Q: The target is glutaredoxin from Finegoldia: MFEINVYTTNDDPLYDKTIKCIKDVLGEEDFNTYVRVLNIAKNEVSKEFLLENKINCVPVVRCNNYLVVGYDPEKIEKYINKGFDEYMQSKK

The starting nanobody, numbered sequentially along its chain, is: QVQLQESGGGLVQAGGSLRLSCAASGSIVSISMMTWYRQAPGKQREWVATMLPDEQLVYASSVEGRFTLSRDNAKNTVYLQMNSLKPEDTAVYYCNLFSLLGSYWGQGTQVTVSS

A: All structures here are predicted, and every verdict on binding is computed from them rather than measured.

Q: In the binder's CDR3, L100 touches target L50, L51 and N56, and its backbone hydrogen-bonds to K47. What does L100G do?

A: It is predicted to weaken binding greatly, so the start remains the reference. No reliable pose emerges. Glycine probably leaves the target's leucines uncovered and loosens the loop.

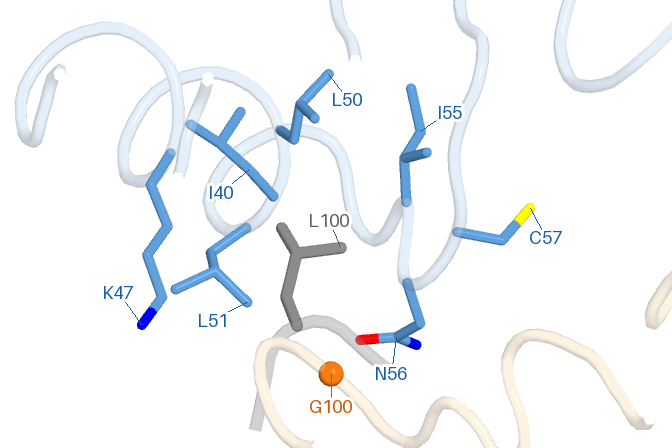
L100G is overlaid on the reference pose, with the old side chain gray, the new residue orange, and target residues including K47, L50 and L51 blue. Here and below, any dashes link polar atoms that lie close in one sampled model; the text counts only contacts that most of the models share.

Q: What about M33Q in CDR1, where methionine lies against target P13, C57 and V58?

A: The calculation favors it, and it becomes the reference. Glutamine keeps the C57 contact and hydrogen-bonds to the backbone of target V58. Its amide likely satisfies a polar group that methionine could only cover.

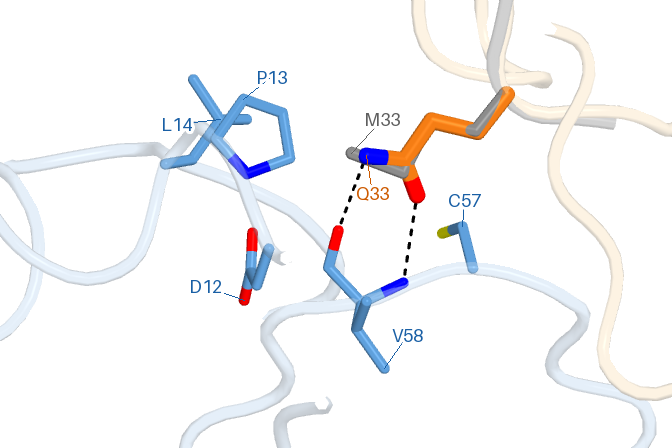
M33Q is shown with target P13, C57 and V58.

Q: Binder I31 makes a backbone hydrogen bond to target N56, as L100 now does too. How does I31T/Q33V/L100W fare?

A: By the model, it is far less likely to bind, and its placement is uncertain. Losing the glutamine amide or fitting in a bulky tryptophan could each be responsible.

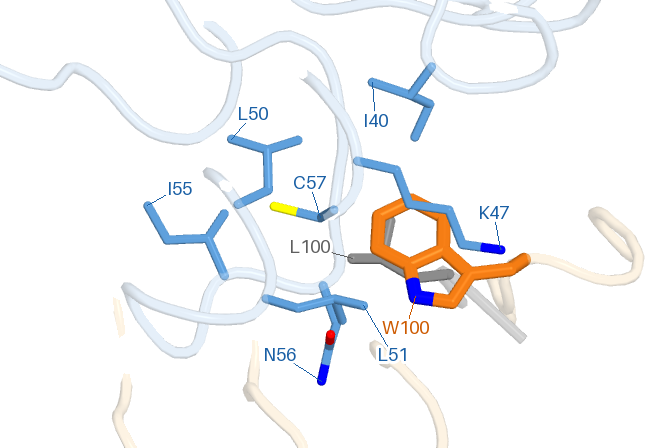
L100W is shown with target K47, L50, L51 and N56.

Q: In CDR2, binder P53 rests on target C57. What happens with P53F?

A: The calculation strongly disfavors it and finds no dependable pose. Proline may shape the loop in a space too tight for phenylalanine.

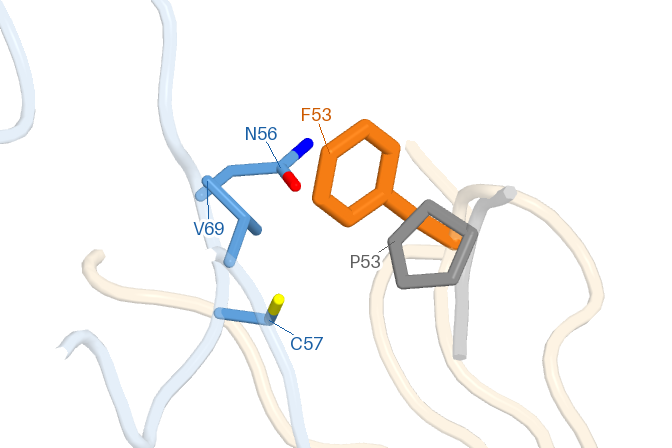
P53F appears beside target N56, C57 and V69.

Q: And S32L/Q56H/F98Y? Binder S32 grazes target N56, binder Q56 touches target Y71 and bonds to its backbone, and binder F98 meets target T9, C57 and V58.

A: Predicted binding is much weaker, with no settled pose. Histidine might miss the backbone bond, or tyrosine's hydroxyl might fit poorly, but the effects cannot be separated.

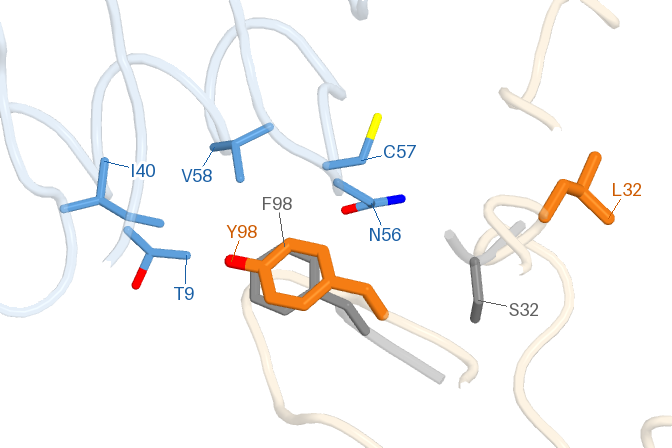
F98Y and S32L are shown with target T9, N56, C57 and V58.

Q: The binder's own V58 contacts target L14, K17 and Y71, while its S99 brushes target N56. What of V58G/F98W/S99N?

A: This design is less likely to bind, by the model. Glycine hardly reaches target L14, tryptophan trades target T9 for I40, and asparagine still only brushes N56. Binder L100 gains side contact with target K47, but the lost valine packing may outweigh that.

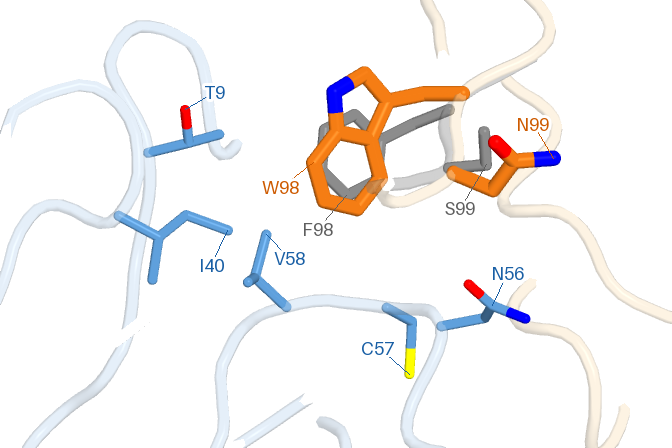
F98W and S99N appear with target T9, I40 and N56.

Q: Binder L52 sits against target L14, C57 and G70. How does L52F compare?

A: It is predicted to strengthen binding and joins M33Q in the reference. The ring keeps those contacts and adds target P59 and Y71, though binder V58 loses target K17. A broader nonpolar face seems to fill this patch better.

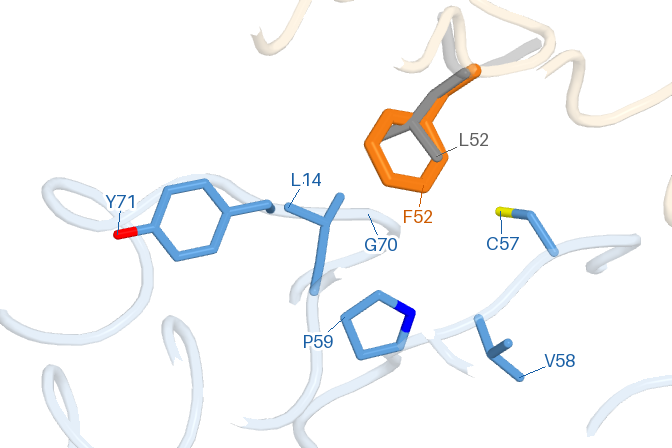
L52F is shown among target L14, C57, P59, G70 and Y71.

Q: That leaves binder V58 touching target L14 and Y71. What does V58Y do?

A: It is heavily disfavored by the calculation. Tyrosine keeps both contacts and bonds to the Y71 backbone, but binder Q56 loses its own bond there. Binder F52 also loses Y71, and binder T50 loses L14. The large ring apparently gains its bond by displacing its neighbors.

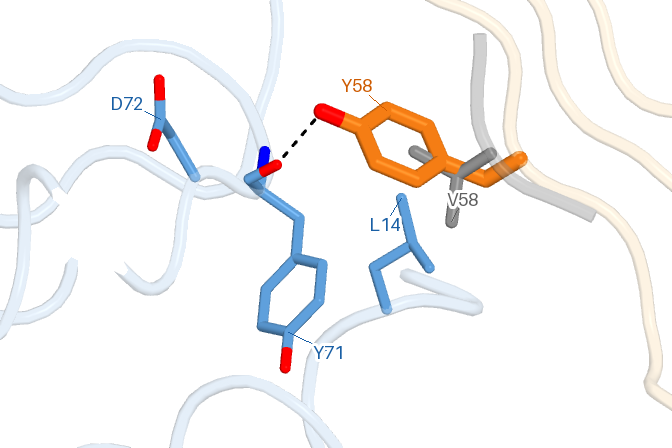
Binder V58Y is shown with target L14, Y71 and D72.

Q: What about Q33M/V58I/L100G, at binder positions facing target C57, L14 and L50, respectively?

A: The model rates it far less likely to bind and cannot place it reliably. M33 and G100 each fare worse in single comparisons, so this says little about isoleucine.

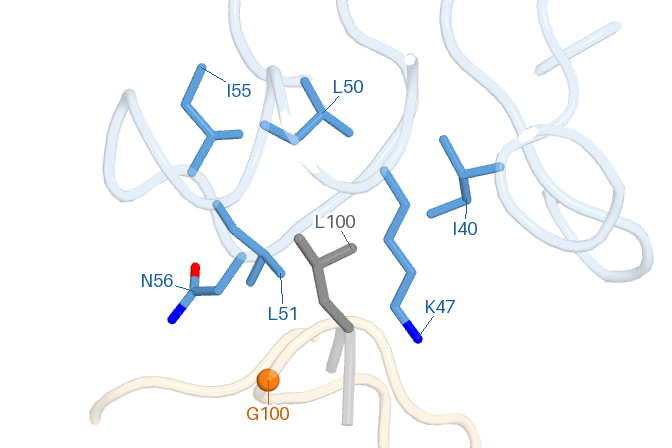
L100G appears with target K47, L50, L51 and N56.

Q: Binder Q33 and Q56 bond to the target backbone at V58 and Y71, and binder P53 touches target C57. How does Q33Y/P53L/Q56L do?

A: Binding is predicted to weaken sharply, and no clear pose forms. Removing both amides plausibly costs those bonds, while losing proline may alter CDR2.

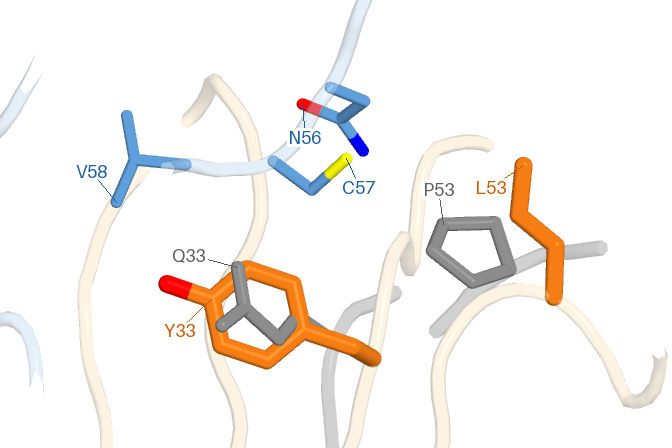
Q33Y and P53L are overlaid on the reference pose near target N56, C57 and V58.

Q: And P53M/F98R/L100Y, where the old residues cover target C57, T9, V58, L50 and L51?

A: The calculation disfavors it by a wide margin, leaving no trustworthy contacts to read. Burying arginine's charge against a largely nonpolar patch is one possible cause.

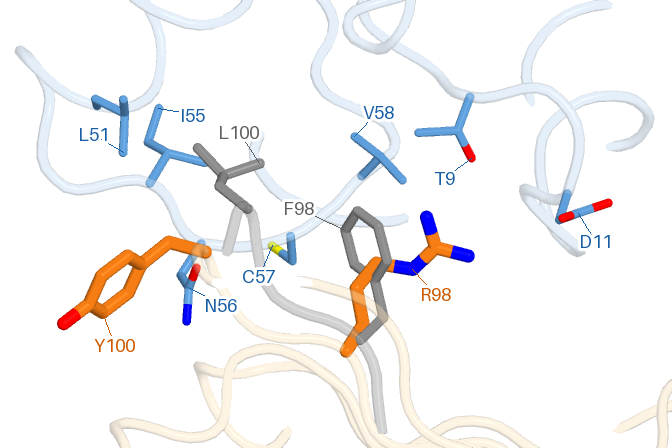
F98R and L100Y are overlaid on the reference pose near target T9, D11, L51 and C57.

Q: Binder T50 leans on target L14. What follows from T50W/P53I/L100I, which also changes the residues against target C57 and L51?

A: Binding becomes much less likely, by the model, and the pose is unresolved. Tryptophan may crowd L14, or the proline may be missed. The conservative L100I cannot be judged separately.

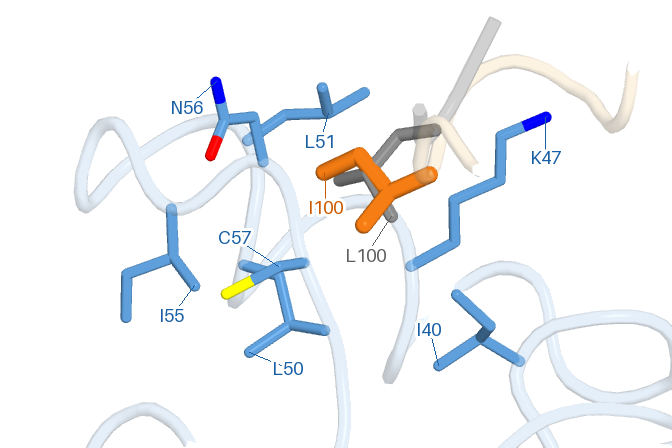
L100I is shown with target I40, K47, L50 and L51.

Q: How about F52I/F98L/L100F, replacing both rings that touch target C57 and the leucine on target L50 and L51?

A: A large weakening of binding is predicted. Binder I52 keeps only target L14 and G70, and L98 keeps only target T9. Binder I31 loses its bond, and Q56 its packing against target Y71. There are gains: F100 spreads to target I40 and C57, binder T35 meets target P13, and Q56 bonds to the target V69 backbone. These seemingly cannot make up for the two rings.

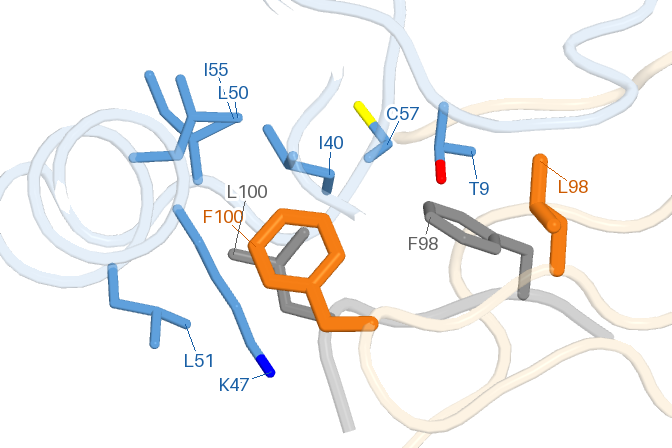
L100F and F98L appear with target T9, I40, L50, L51 and C57.

Q: What about Q56R/L57T/L100V? Binder Q56 bonds to target Y71, L57 has no steady partner, and L100 lies on target L50 and L51.

A: This design is more likely to bind, by the model, and all three replacements enter the reference. Arginine bonds to the backbones of target V69 and Y71, while threonine still lacks a steady contact. Valine nestles against target I40, K47, L50, L51 and N56, keeping the backbone bond to N56 but not K47. Binder L101 now reaches L51. Arginine's reach and valine's compact fit may both help, but neither is tested alone.

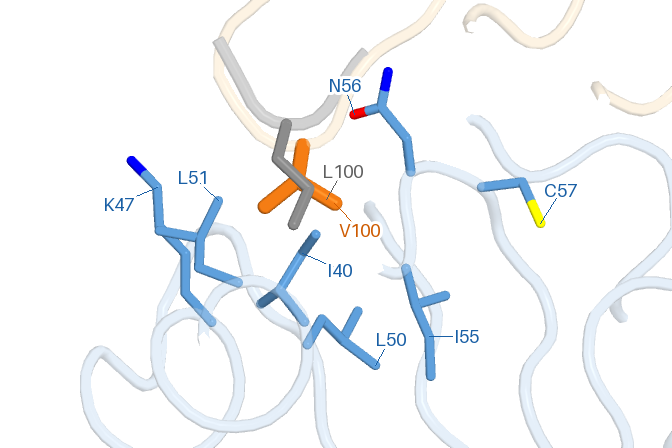
L100V is shown among target I40, K47, L50, L51 and N56.

Q: Q33Y/P53M/R56W changes two binder side chains that bond to target backbone, plus the proline on target C57. What is the result?

A: It is strongly disfavored by the calculation, with no convincing pose. The aromatic rings probably cannot reproduce those bonds, though the proline replacement may also matter.

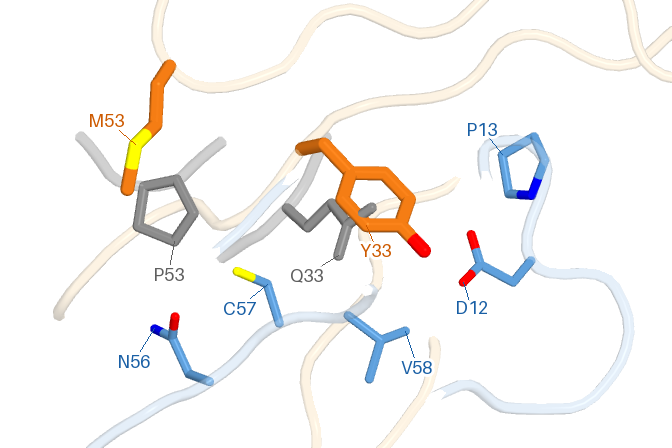
Q33Y and P53M appear with target P13, N56, C57 and V58.

Q: And Q33M/P53S/V100G, at two binder positions on target C57 and one against target I40, L50 and L51?

A: The model makes binding far less likely and gives no firm placement. Glycine and serine may slacken their loops, and methionine lacks the bonding amide.

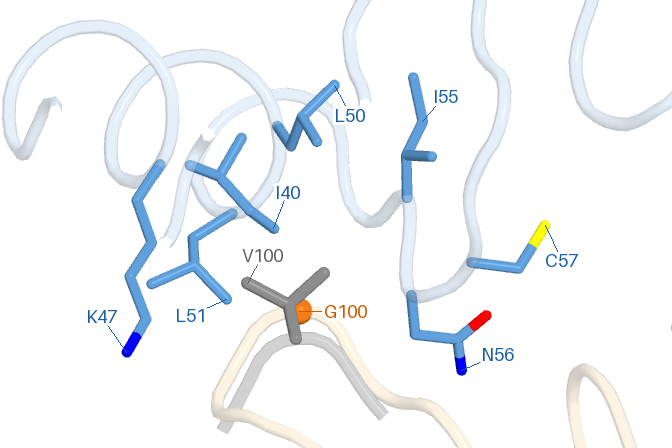
V100G is shown with target I40, K47, L50 and L51.

Q: Binder L101 touches target L51. What does L101M do?

A: Predicted binding is essentially unchanged, so the reference keeps leucine. Methionine makes the same contact, suggesting that either nonpolar chain serves.

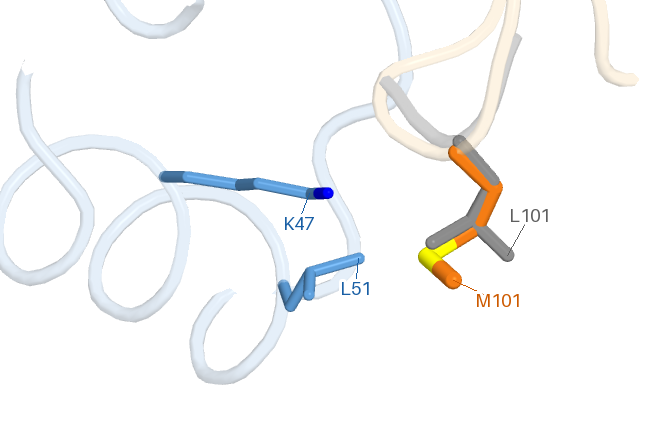
L101M appears beside target K47 and L51.

Q: Which design is best overall?

A: The calculation favors M33Q/L52F/Q56R/L57T/L100V, by a large margin over the start: QVQLQESGGGLVQAGGSLRLSCAASGSIVSISQMTWYRQAPGKQREWVATMFPDERTVYASSVEGRFTLSRDNAKNTVYLQMNSLKPEDTAVYYCNLFSVLGSYWGQGTQVTVSS

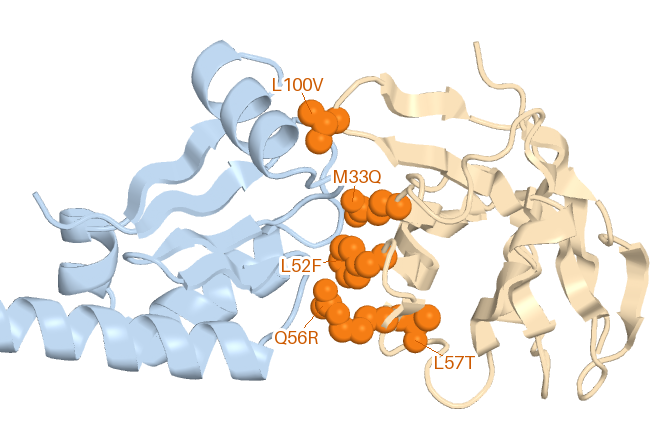
The whole final complex shows the target in pale blue and the binder in pale orange, with side chains that differ from the start as orange spheres.

Q: What does this target want from a binder?

A: The predictions favor nonpolar cover around target C57 from binder F52, P53 and F98, with framework W47 over target P13, L14 and K17. They also favor polar side chains that reach the target's backbone: Q33 to target V58, and Q56 or R56 to target Y71. Binder position 100 suits a moderate aliphatic residue, valine or leucine, against target L50 and L51, while 101 accepts leucine or methionine.

They disfavor glycine at binder position 100, phenylalanine at 53 and tyrosine at 58. Every design replacing P53 or F98 fares worse, although F98 never changes alone. A new contact appears to be worth little if it costs the neighboring residues theirs.